The binder covered a largely hydrophobic surface on a bacterial DUF126 domain-containing protein. Two helical stretches of the target formed most of it, with a short strand at one edge. The binder was a minibinder of 70 residues, folded into three helices. All structures and outcomes described here came from computational prediction, and none from experiment.

Target sequence: MVYAGPARARRRLREPVRLRGIRRRRSRHARRRRVGRRAVSDAPAAPGSGPLTGRALVAGAAEGAVLYSSEPLSFWGGYDAETGEIIDRRHPLAGRTGAGRIMAIPATRGSSTTTAVLLEAIRRGTAPAAFLTRGPDTFLALAAIVAAQLYDRAPPVIALSPDDFETLSRISRARVEPGGTVLVR

Starting binder sequence: MERSRREGFRAFKALLRRILERVSENFGPDNPEEVEESFKQMVRFLRKQGLSPKEMEKIFESILKAIENQ

The predicted pose of the binder on its target:
């Protein structure tokens, strides 16, 4: 069984006019076979309203409140796998609960130790529902792949461009689609 | 008994090497020593869950397939 934590298919994300399960812009030159989409107007998307196109290092669907920080998080010593609380007192997200939420951090820190903590959090049901990172994070991806094989569930892990990642600082909720599209509000 | 364990160990090492190569190709270069250490910690974790070497090998084969299909 391959579920990404408490992810739900039902979403509250807004901007439905382009959300028919296809990505991108395909206005005058937006027809993109690699993203398979509908034609999209040339008008710029409203702030925080357009879908983000990510690379799914680990595919999956998830939805939830966004926990954003521009600072990397060490899962070793910084994430409590029993509770899902961020316990690194110096991290901006300290005291927040990551369980069931969309965690947006640029990368993990202390990469070799991230895997065991994350695997235990996934096993316990206390892991974030998804990870959105600034560019690829190999160790998050590996941990999620192992979890998917071991537990039949794992958070999706989506790499975003630096610009798209920064937009998450103003986003309260997100929905991750298996292809790596991130619908934001 | 000894020969079977040595063959299993060599096959598992070869599988891990292939996974590390594909990780580098598909996710971009990272510190390979840290990636290898992460796999050692994964193996310790799986052993604590009670998995046999053969069960771990099947999991890592599935990981390799998942990486190669992305």
């Amino acid at each position: 069984m391959v579920y990404a934590g408490p992810a739900r298919a039902r979403r509250r994300l807004r901007e439905p006019v382009r959300l028919r399960g296809i990505r991108r812009r395909r206005s005058r030159h937006a027809r993109r076979r690699r993203v398979g989409r509908r034609a999209v107007s040339d008008a710029p998307a409203a702030p925080g309203s357009g879908p983000l196109t990510g690379r799914a290092l680990v595919a999956g669907a998830a939805e939830g409140a966004v926990l954003y920080s521009s600072e990397p998080l060490s899962f070793w010593g910084g994430y409590d796998a029993e509770t899902g609380e961020i316990i690194d007192r110096r991290h901006p997200l300290a005291g927040r609960t990551g369980a069931g939420r969309i965690m947006a951090i640029p990368a993990t820190r202390g990469s070799s130790t991230t895997t065991a903590v994350l695997l235990e959090a996934i096993r316990r049901g206390t892991a974030p529902a998804a990870f959105l990172t600034r560019g690829p994070d190999t160790f998050l991806a590996l941990a999620a792949i192992v979890a998917a094989q071991l537990y039949d569930r794992a958070p999706p892990v989506i790499a975003l461009s630096p610009d798209d990642f920064e937009t998450l600082s103003r986003i309260s909720r997100a929905r991750v689609e298996p292809g790596g599209t991130v619908l934001v509000r | 008994m000894e020969r079977s364990r040595r063959e299993g160990f060599r096959a598992f090492k070869a599988l891990l090497r292939r996974i590390l190569e594909r990780v580098s190709e598909n996710f971009g270069p990272d510190n390979p020593e840290e990636v290898e250490e992460s796999f050692k910690q994964m193996v310790r974790f799986l052993r604590k869950q009670g998995l046999s070497p053969k069960e771990m090998e099947k999991i890592f084969e599935s990981i390799l397939k998942a990486i190669e299909n992305q």

From the binder's first helix, Phe27 lay against the target's Leu57, Thr138 and Ala141. The second helix ran from the target's Ser112 and Phe139, past Thr115, Leu142 and Val146, to Leu119 and Leu150. The third covered the target's Ile145, Val146, Gln149 and Leu150. Each step made one or two swaps in the binder and was compared with the baseline, the best design up to that point.

## Step 1: positions 34 and 41

Swapping Glu34 to Phe and Gln41 to Asn was predicted to be damaging. Glu34 had rested on the target's Phe139, while Gln41 only grazed its Ser112, Thr113 and Ala116. An aromatic ring might seem a natural partner for Phe139, but the variant could not be placed reliably, and neither swap could be singled out.

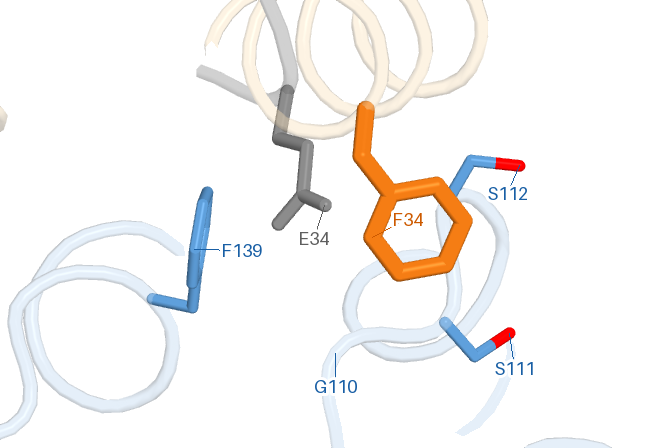
Glu34 to Phe near the target's Ser111, Ser112 and Phe139, with the old side chain gray, the new one orange and target residues blue. Each close-up shows one of several predicted models, with close polar atoms joined by dashes; the discussion ignores those that don't recur across predictions.

## Step 2: positions 27 and 34

Phe27 to Met, together with Glu34 to Ser, was expected to reduce affinity. The first swap replaced a rigid ring spanning the target's Leu57, Thr138 and Ala141 with a flexible chain, and the second shortened the side chain on its Phe139. Either could have cost nonpolar contact, though no dependable pose emerged to show it.

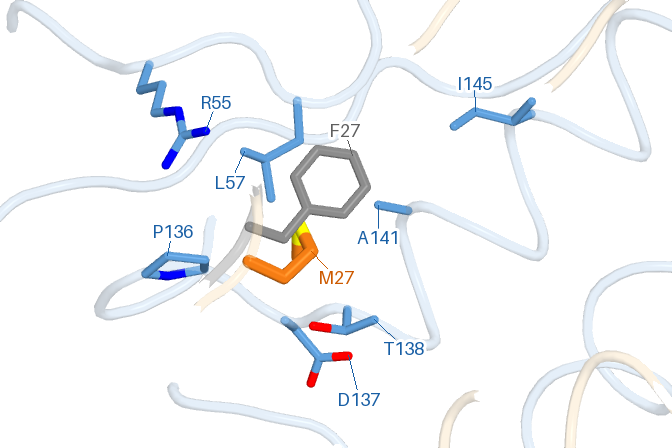
Phe27 to Met, laid onto the earlier pose, with the target's Leu57, Thr138, Ala141 and Ile145.

## Step 3: positions 34 and 63

The pairing of Glu34 to Asp and Ile63 to Gly was predicted to destabilize the complex. Aspartate kept the charge with less reach toward the target's Phe139. Glycine removed the side chain that had covered the target's Ile145 and Val146, and it also tends to loosen helices. That was a plausible cause, but the binder's placement became uncertain and the swaps were not separated.

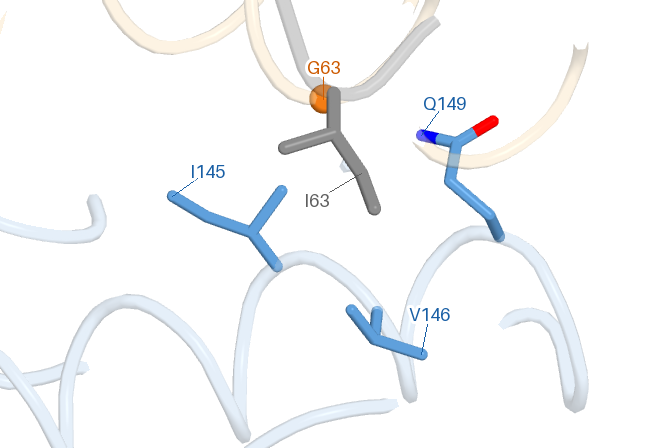
Ile63 to Gly beside the target's Ile145, Val146 and Gln149.

## Step 4: positions 34 and 45

With Glu34 to Pro and Phe45 to Leu, affinity was expected to fall. Phe45 had reached the target's Leu119, Glu120, Leu150 and Tyr151, a span that leucine would struggle to cover. Proline, lacking a backbone amide hydrogen, may also have disturbed the second helix near the target's Phe139. No trustworthy pose was found, and the design remained unchanged.

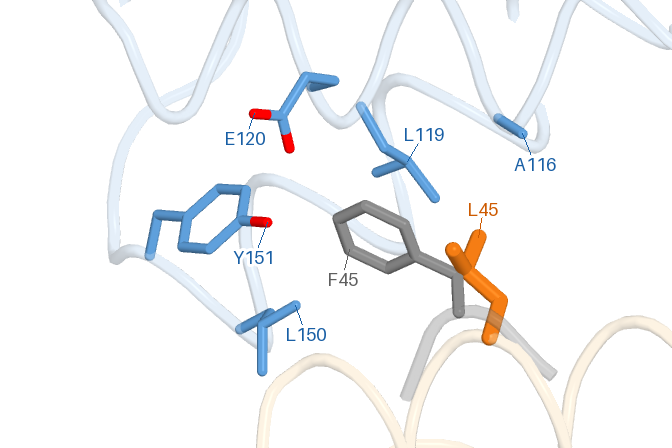
Phe45 to Leu, laid onto the earlier pose, among the target's Leu119, Glu120, Leu150 and Tyr151.

## Step 5: position 42

Met42 to Ile was predicted to be advantageous and became part of the baseline. Methionine had touched the target's Thr115, Leu142 and Val146, whereas isoleucine in this model touched only Thr115 and Val146. Added contact therefore did not explain the gain. A compact side chain, branched next to the backbone, may have fitted this site with less freedom to lose.

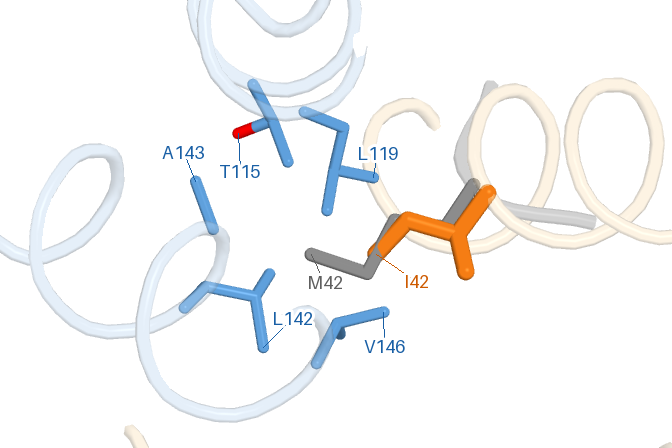
Met42 to Ile among the target's Thr115, Leu142 and Val146.

## Step 6: positions 38 and 66

Ser38 to Arg and Ala66 to Ile were together predicted to be severely damaging. Ser38 had hydrogen bonded to the target's Thr115 and sat against its Phe139, while Ala66 just brushed its Ile145 and Gln149. Both swaps added bulk where small residues faced the target, and arginine added charge. Crowding was a reasonable inference, although the variant had no reliable pose to confirm it.

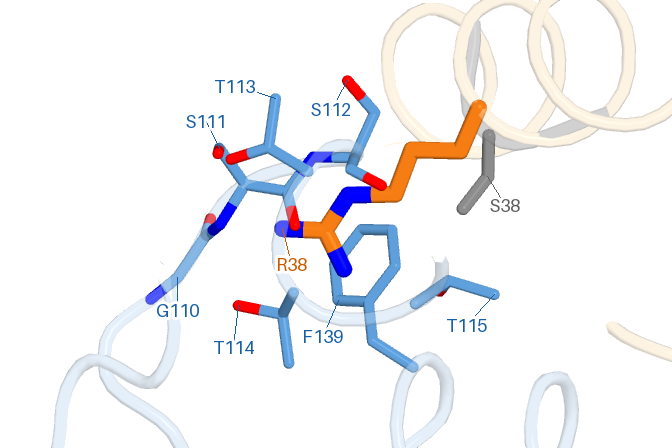
Ser38 to Arg, laid onto the earlier pose, near the target's Ser112, Thr115 and Phe139.

## Step 7: positions 23 and 70

Val23 to Leu with Gln70 to Asn was predicted to be tolerated, without enough gain to be kept. Leucine settled against the target's Thr138, which valine had hardly reached, and the binder's Phe45 picked up the target's Tyr151. The shorter asparagine, however, lost glutamine's packing and backbone hydrogen bond with the target's Leu57. Gains and losses may have cancelled.

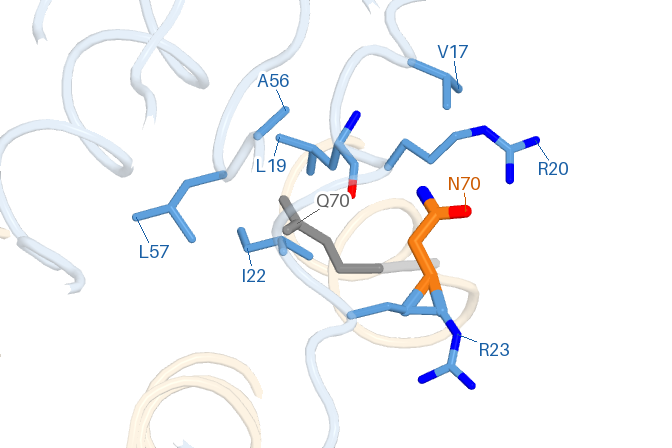
Gln70 to Asn near the target's Ala56 and Leu57.

## Step 8: positions 39 and 45

A large loss of affinity was expected from Phe39 to Asp combined with Phe45 to Leu. Phe39 had lain on the target's Leu142, and Phe45 on its Leu119, Glu120 and Leu150. Two rings were removed, and a carboxylate was introduced next to a hydrophobic surface, where shedding water is costly. The binder's position was left unresolved. Leu45 had now appeared in two unfavorable pairs, but never alone.

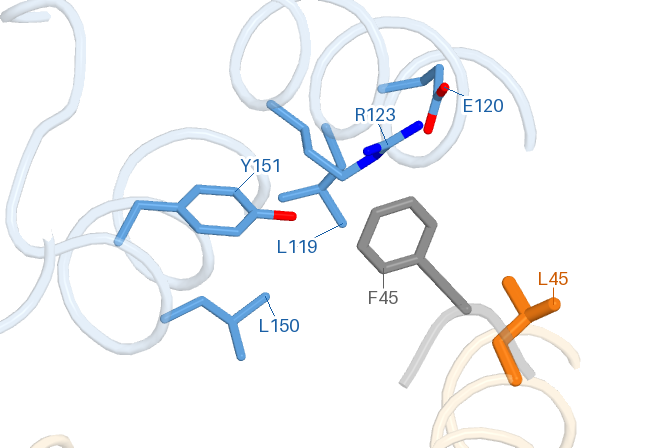
Phe45 to Leu, laid onto the earlier pose, with the target's Leu119, Glu120, Arg123 and Leu150.

## Step 9: position 46

Leu46 to Met was predicted to stabilize the complex, and it was carried forward. Both residues lay against the target's Leu150, but the binder's Ile63 now also met the target's Gln149. The unbranched, pliable methionine may have let the second and third helices settle more closely onto this end of the site.

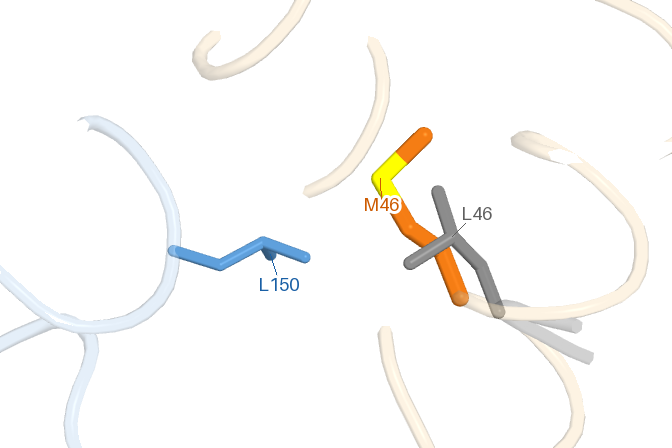
Leu46 to Met beside the target's Leu150.

## Step 10: positions 34 and 41

Glu34 to Leu plus Gln41 to Ser was expected to leave affinity about the same, so the baseline stood. Leucine kept the contact with the target's Phe139 but lost Ser111. Serine formed a hydrogen bond to the backbone of the target's Ser112, which glutamine had only skimmed. At least in this pairing, the charge at binder position 34 was dispensable.

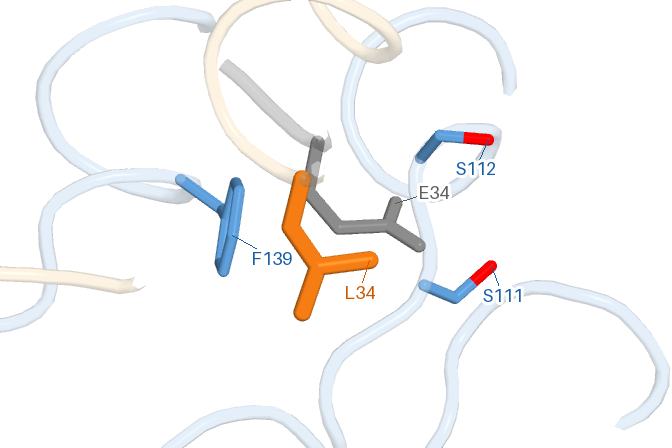
Glu34 to Leu near the target's Ser111, Ser112 and Phe139.

## Step 11: positions 42 and 59

Ile42 to Ala with Ile59 to His was predicted to destabilize the complex strongly. Ile42 had covered the target's Thr115 and Val146, and Ile59 its Gln149 and Leu150. Alanine probably left a hollow in the middle of the interface, while histidine brought a polar ring to a nonpolar contact. No credible pose remained, and each swap's share was unknown.

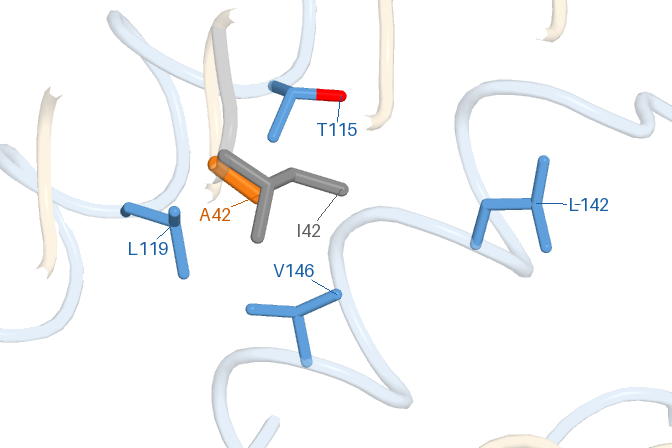
Ile42 to Ala among the target's Thr115, Leu119, Leu142 and Val146.

## Step 12: positions 63 and 65

Ile63 to Val and Lys65 to Glu were jointly expected to enhance affinity, and both entered the baseline. Valine, one carbon smaller, still reached the target's Ile145, Val146 and Gln149, while neither residue at position 65 held a lasting target contact. The binder's Phe45 gained the target's Arg123, and its Ser62 lost a hydrogen bond to the target's Gln149. A slight reseating or the charge reversal may have helped, but the contacts did not decide between them.

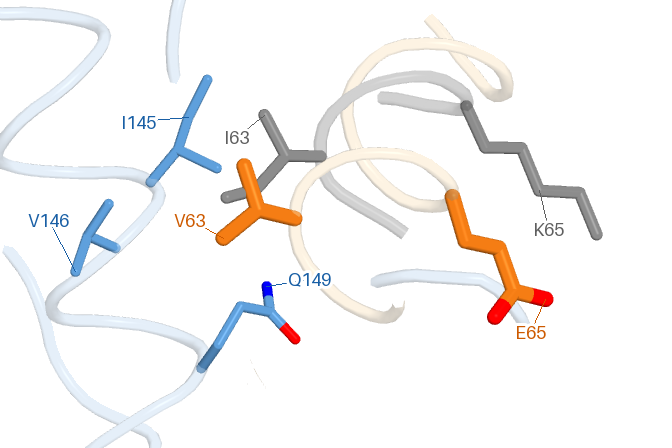
Ile63 to Val and Lys65 to Glu, shown with the target's Ile145, Val146 and Gln149.

## Step 13: positions 30 and 70

Asp30 to Ala, made alongside Gln70 to Leu, was predicted to be advantageous, and the pair was kept. Aspartate had hydrogen bonded to the target's Thr138 and touched its Phe139, whereas alanine simply rested on Thr138. Leucine replaced a hydrogen bond to the backbone of the target's Leu57 with nonpolar contact against that residue. The binder's Gln41 also closed on the target's Ser112. Hydrogen bonds at an exposed rim compete with water, which may explain why the joint trade for packing paid off.

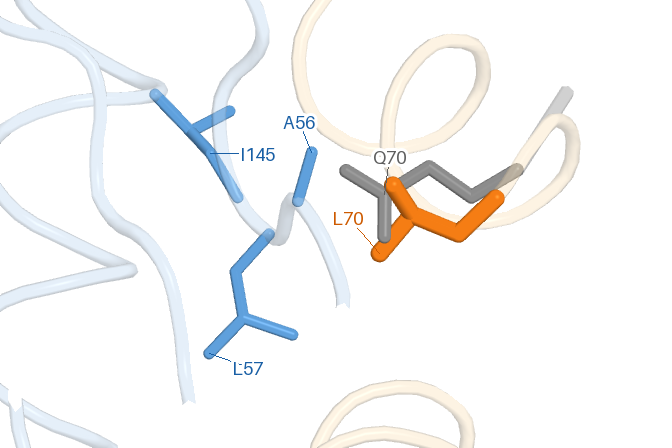
Gln70 to Leu near the target's Ala56, Leu57 and Ile145.

## Step 14: positions 35 and 62

For Val35 to Pro with Ser62 to Asn, the predicted effect was highly damaging. Proline scarcely reached the target's Phe139, on which valine had rested, while asparagine kept serine's contact with its Gln149. The binder shifted, with Glu34 losing the target's Ser111 and Phe139, and Phe27 losing its Ile145. New contacts, from the binder's Val23 to the target's Thr138 and from Ile42 to the target's Leu119, did not compensate. Proline may have distorted the second helix.

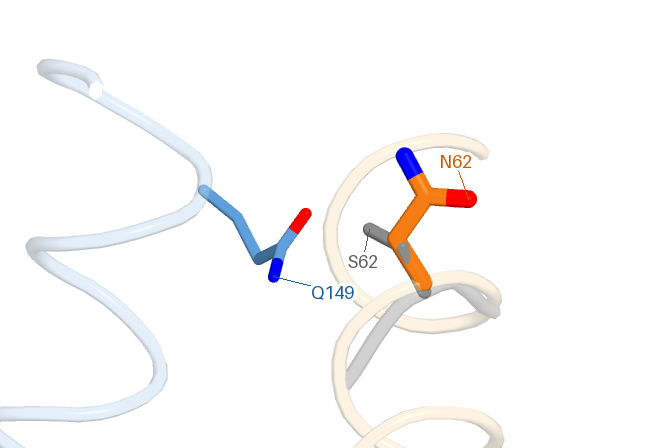
Ser62 to Asn beside the target's Gln149.

## Step 15: position 38

Ser38 to Ala was predicted to be tolerated, with no clear advantage, and serine stayed. Alanine made the same contacts with the target's Ser112 and Phe139, while the binder's Gln41 moved from the target's Ser112 to Ala116. Small size apparently mattered more here than the hydroxyl group.

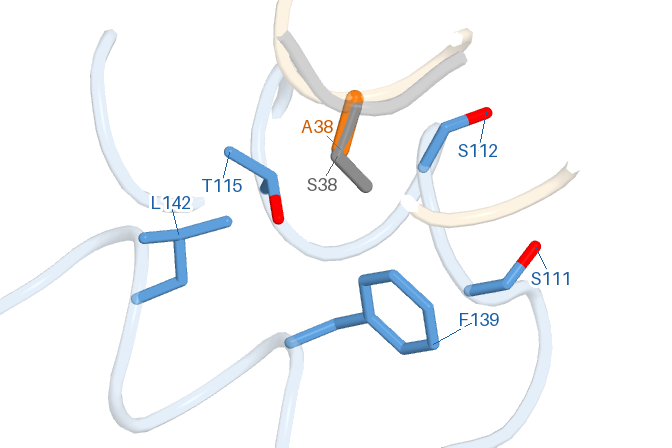
Ser38 to Ala among the target's Ser112, Thr115 and Phe139.

## Step 16: position 62

On its own, Ser62 to Asn was expected to make little difference to affinity, and it was not adopted. Asparagine still lay against the target's Gln149, although the pose moved and the binder's Gln41 left the target's Ser112. This pointed to proline at position 35 as the main cause of the loss in step 14.

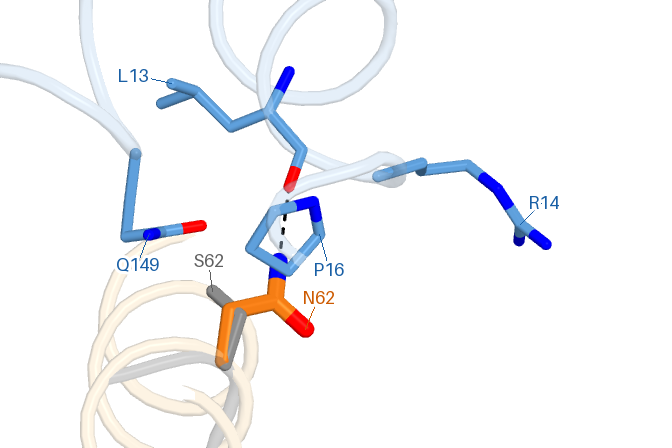
Ser62 to Asn, with the old binder laid onto the new pose, shown with the target's Arg14, Pro16 and Gln149.

## Step 17: position 42

Ile42 to Leu was expected to reduce affinity sharply, and isoleucine was retained. In this baseline it touched the target's Thr115, Leu142 and Val146. Leucine kept the latter two but exchanged Thr115 for Leu119. The binder's Gln41 also lost the target's Ser112, and its Phe45 lost the target's Arg123. Since the two residues are isomers, shape was the likely cause: branching one carbon farther out may have nudged the second helix from its seat.

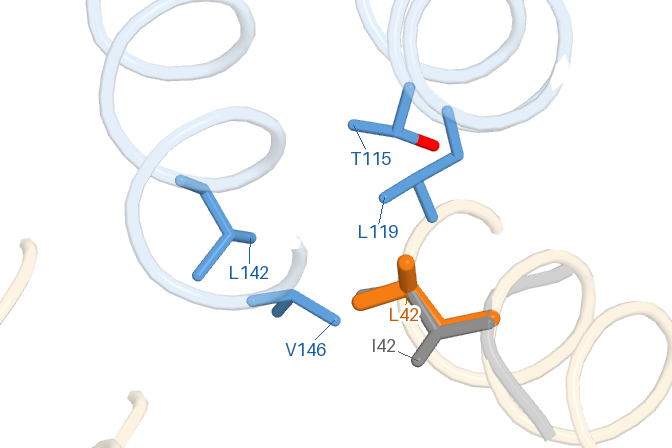
Ile42 to Leu, with the old binder laid onto the new pose, among the target's Thr115, Leu119, Leu142 and Val146.

## Step 18: position 41

Gln41 to Thr was predicted to be neutral for the stability of the complex, and the baseline was unchanged. Threonine touched the target's Ala116 in place of Ser112. One peripheral contact seemed to be worth about as much as the other.

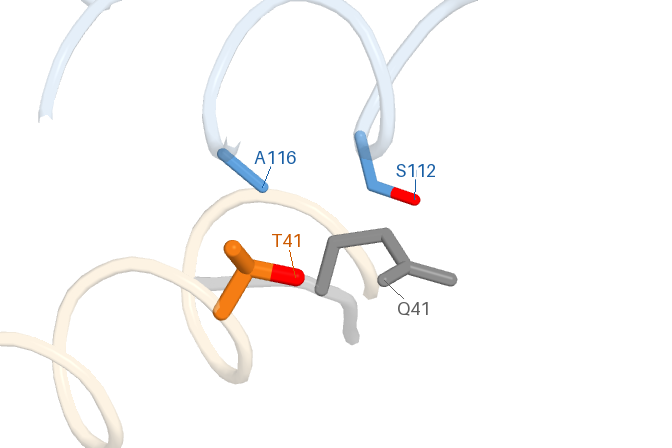
Gln41 to Thr near the target's Ser112 and Ala116.

## The resulting design

The best design was the baseline established in step 13. It carried Asp30 to Ala, Met42 to Ile, Leu46 to Met, Ile63 to Val, Lys65 to Glu and Gln70 to Leu. It was predicted to be far more favorable than the start, with a confidently modelled interface.

Final binder sequence: MERSRREGFRAFKALLRRILERVSENFGPANPEEVEESFKQIVRFMRKQGLSPKEMEKIFESVLEAIENL

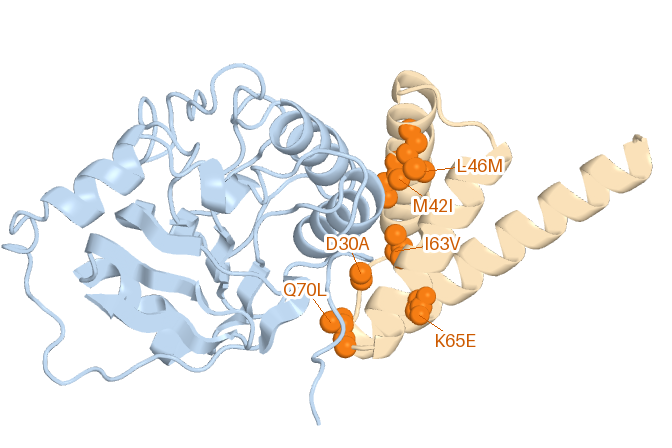
The whole final complex, with the target pale blue, the binder pale orange and side chains that differ from the start as orange spheres.

## What the predictions favored

The predictions favored a closely fitted hydrophobic center. The clearest preference was at binder position 42, over the target's Thr115, Leu142 and Val146, where isoleucine surpassed methionine and far surpassed leucine. Methionine was preferred to leucine at position 46, against the target's Leu150.

Around these lay the binder's Phe27, on the target's Leu57, Thr138, Ala141 and Ile145, and its Phe45, reaching from the target's Leu119 to Tyr151. Aliphatic residues at binder positions 35, 59 and 63 covered the target's Phe139, Leu150 and Val146, respectively. Support for these side chains came from contacts and paired swaps, so their individual worth remained uncertain.

At the rim, the models favored nonpolar Ala30 and Leu70 as a pair, and accepted serine or alanine at position 38. Positions 41 and 62 accommodated other polar residues, and position 34 could hold leucine.

The changes to avoid were leucine at position 42 and, by inference from pairs, proline in the second helix, extra bulk at 38 or 66, charge at 39, and loss of the aromatic rings or deep trimming of the hydrophobic side chains.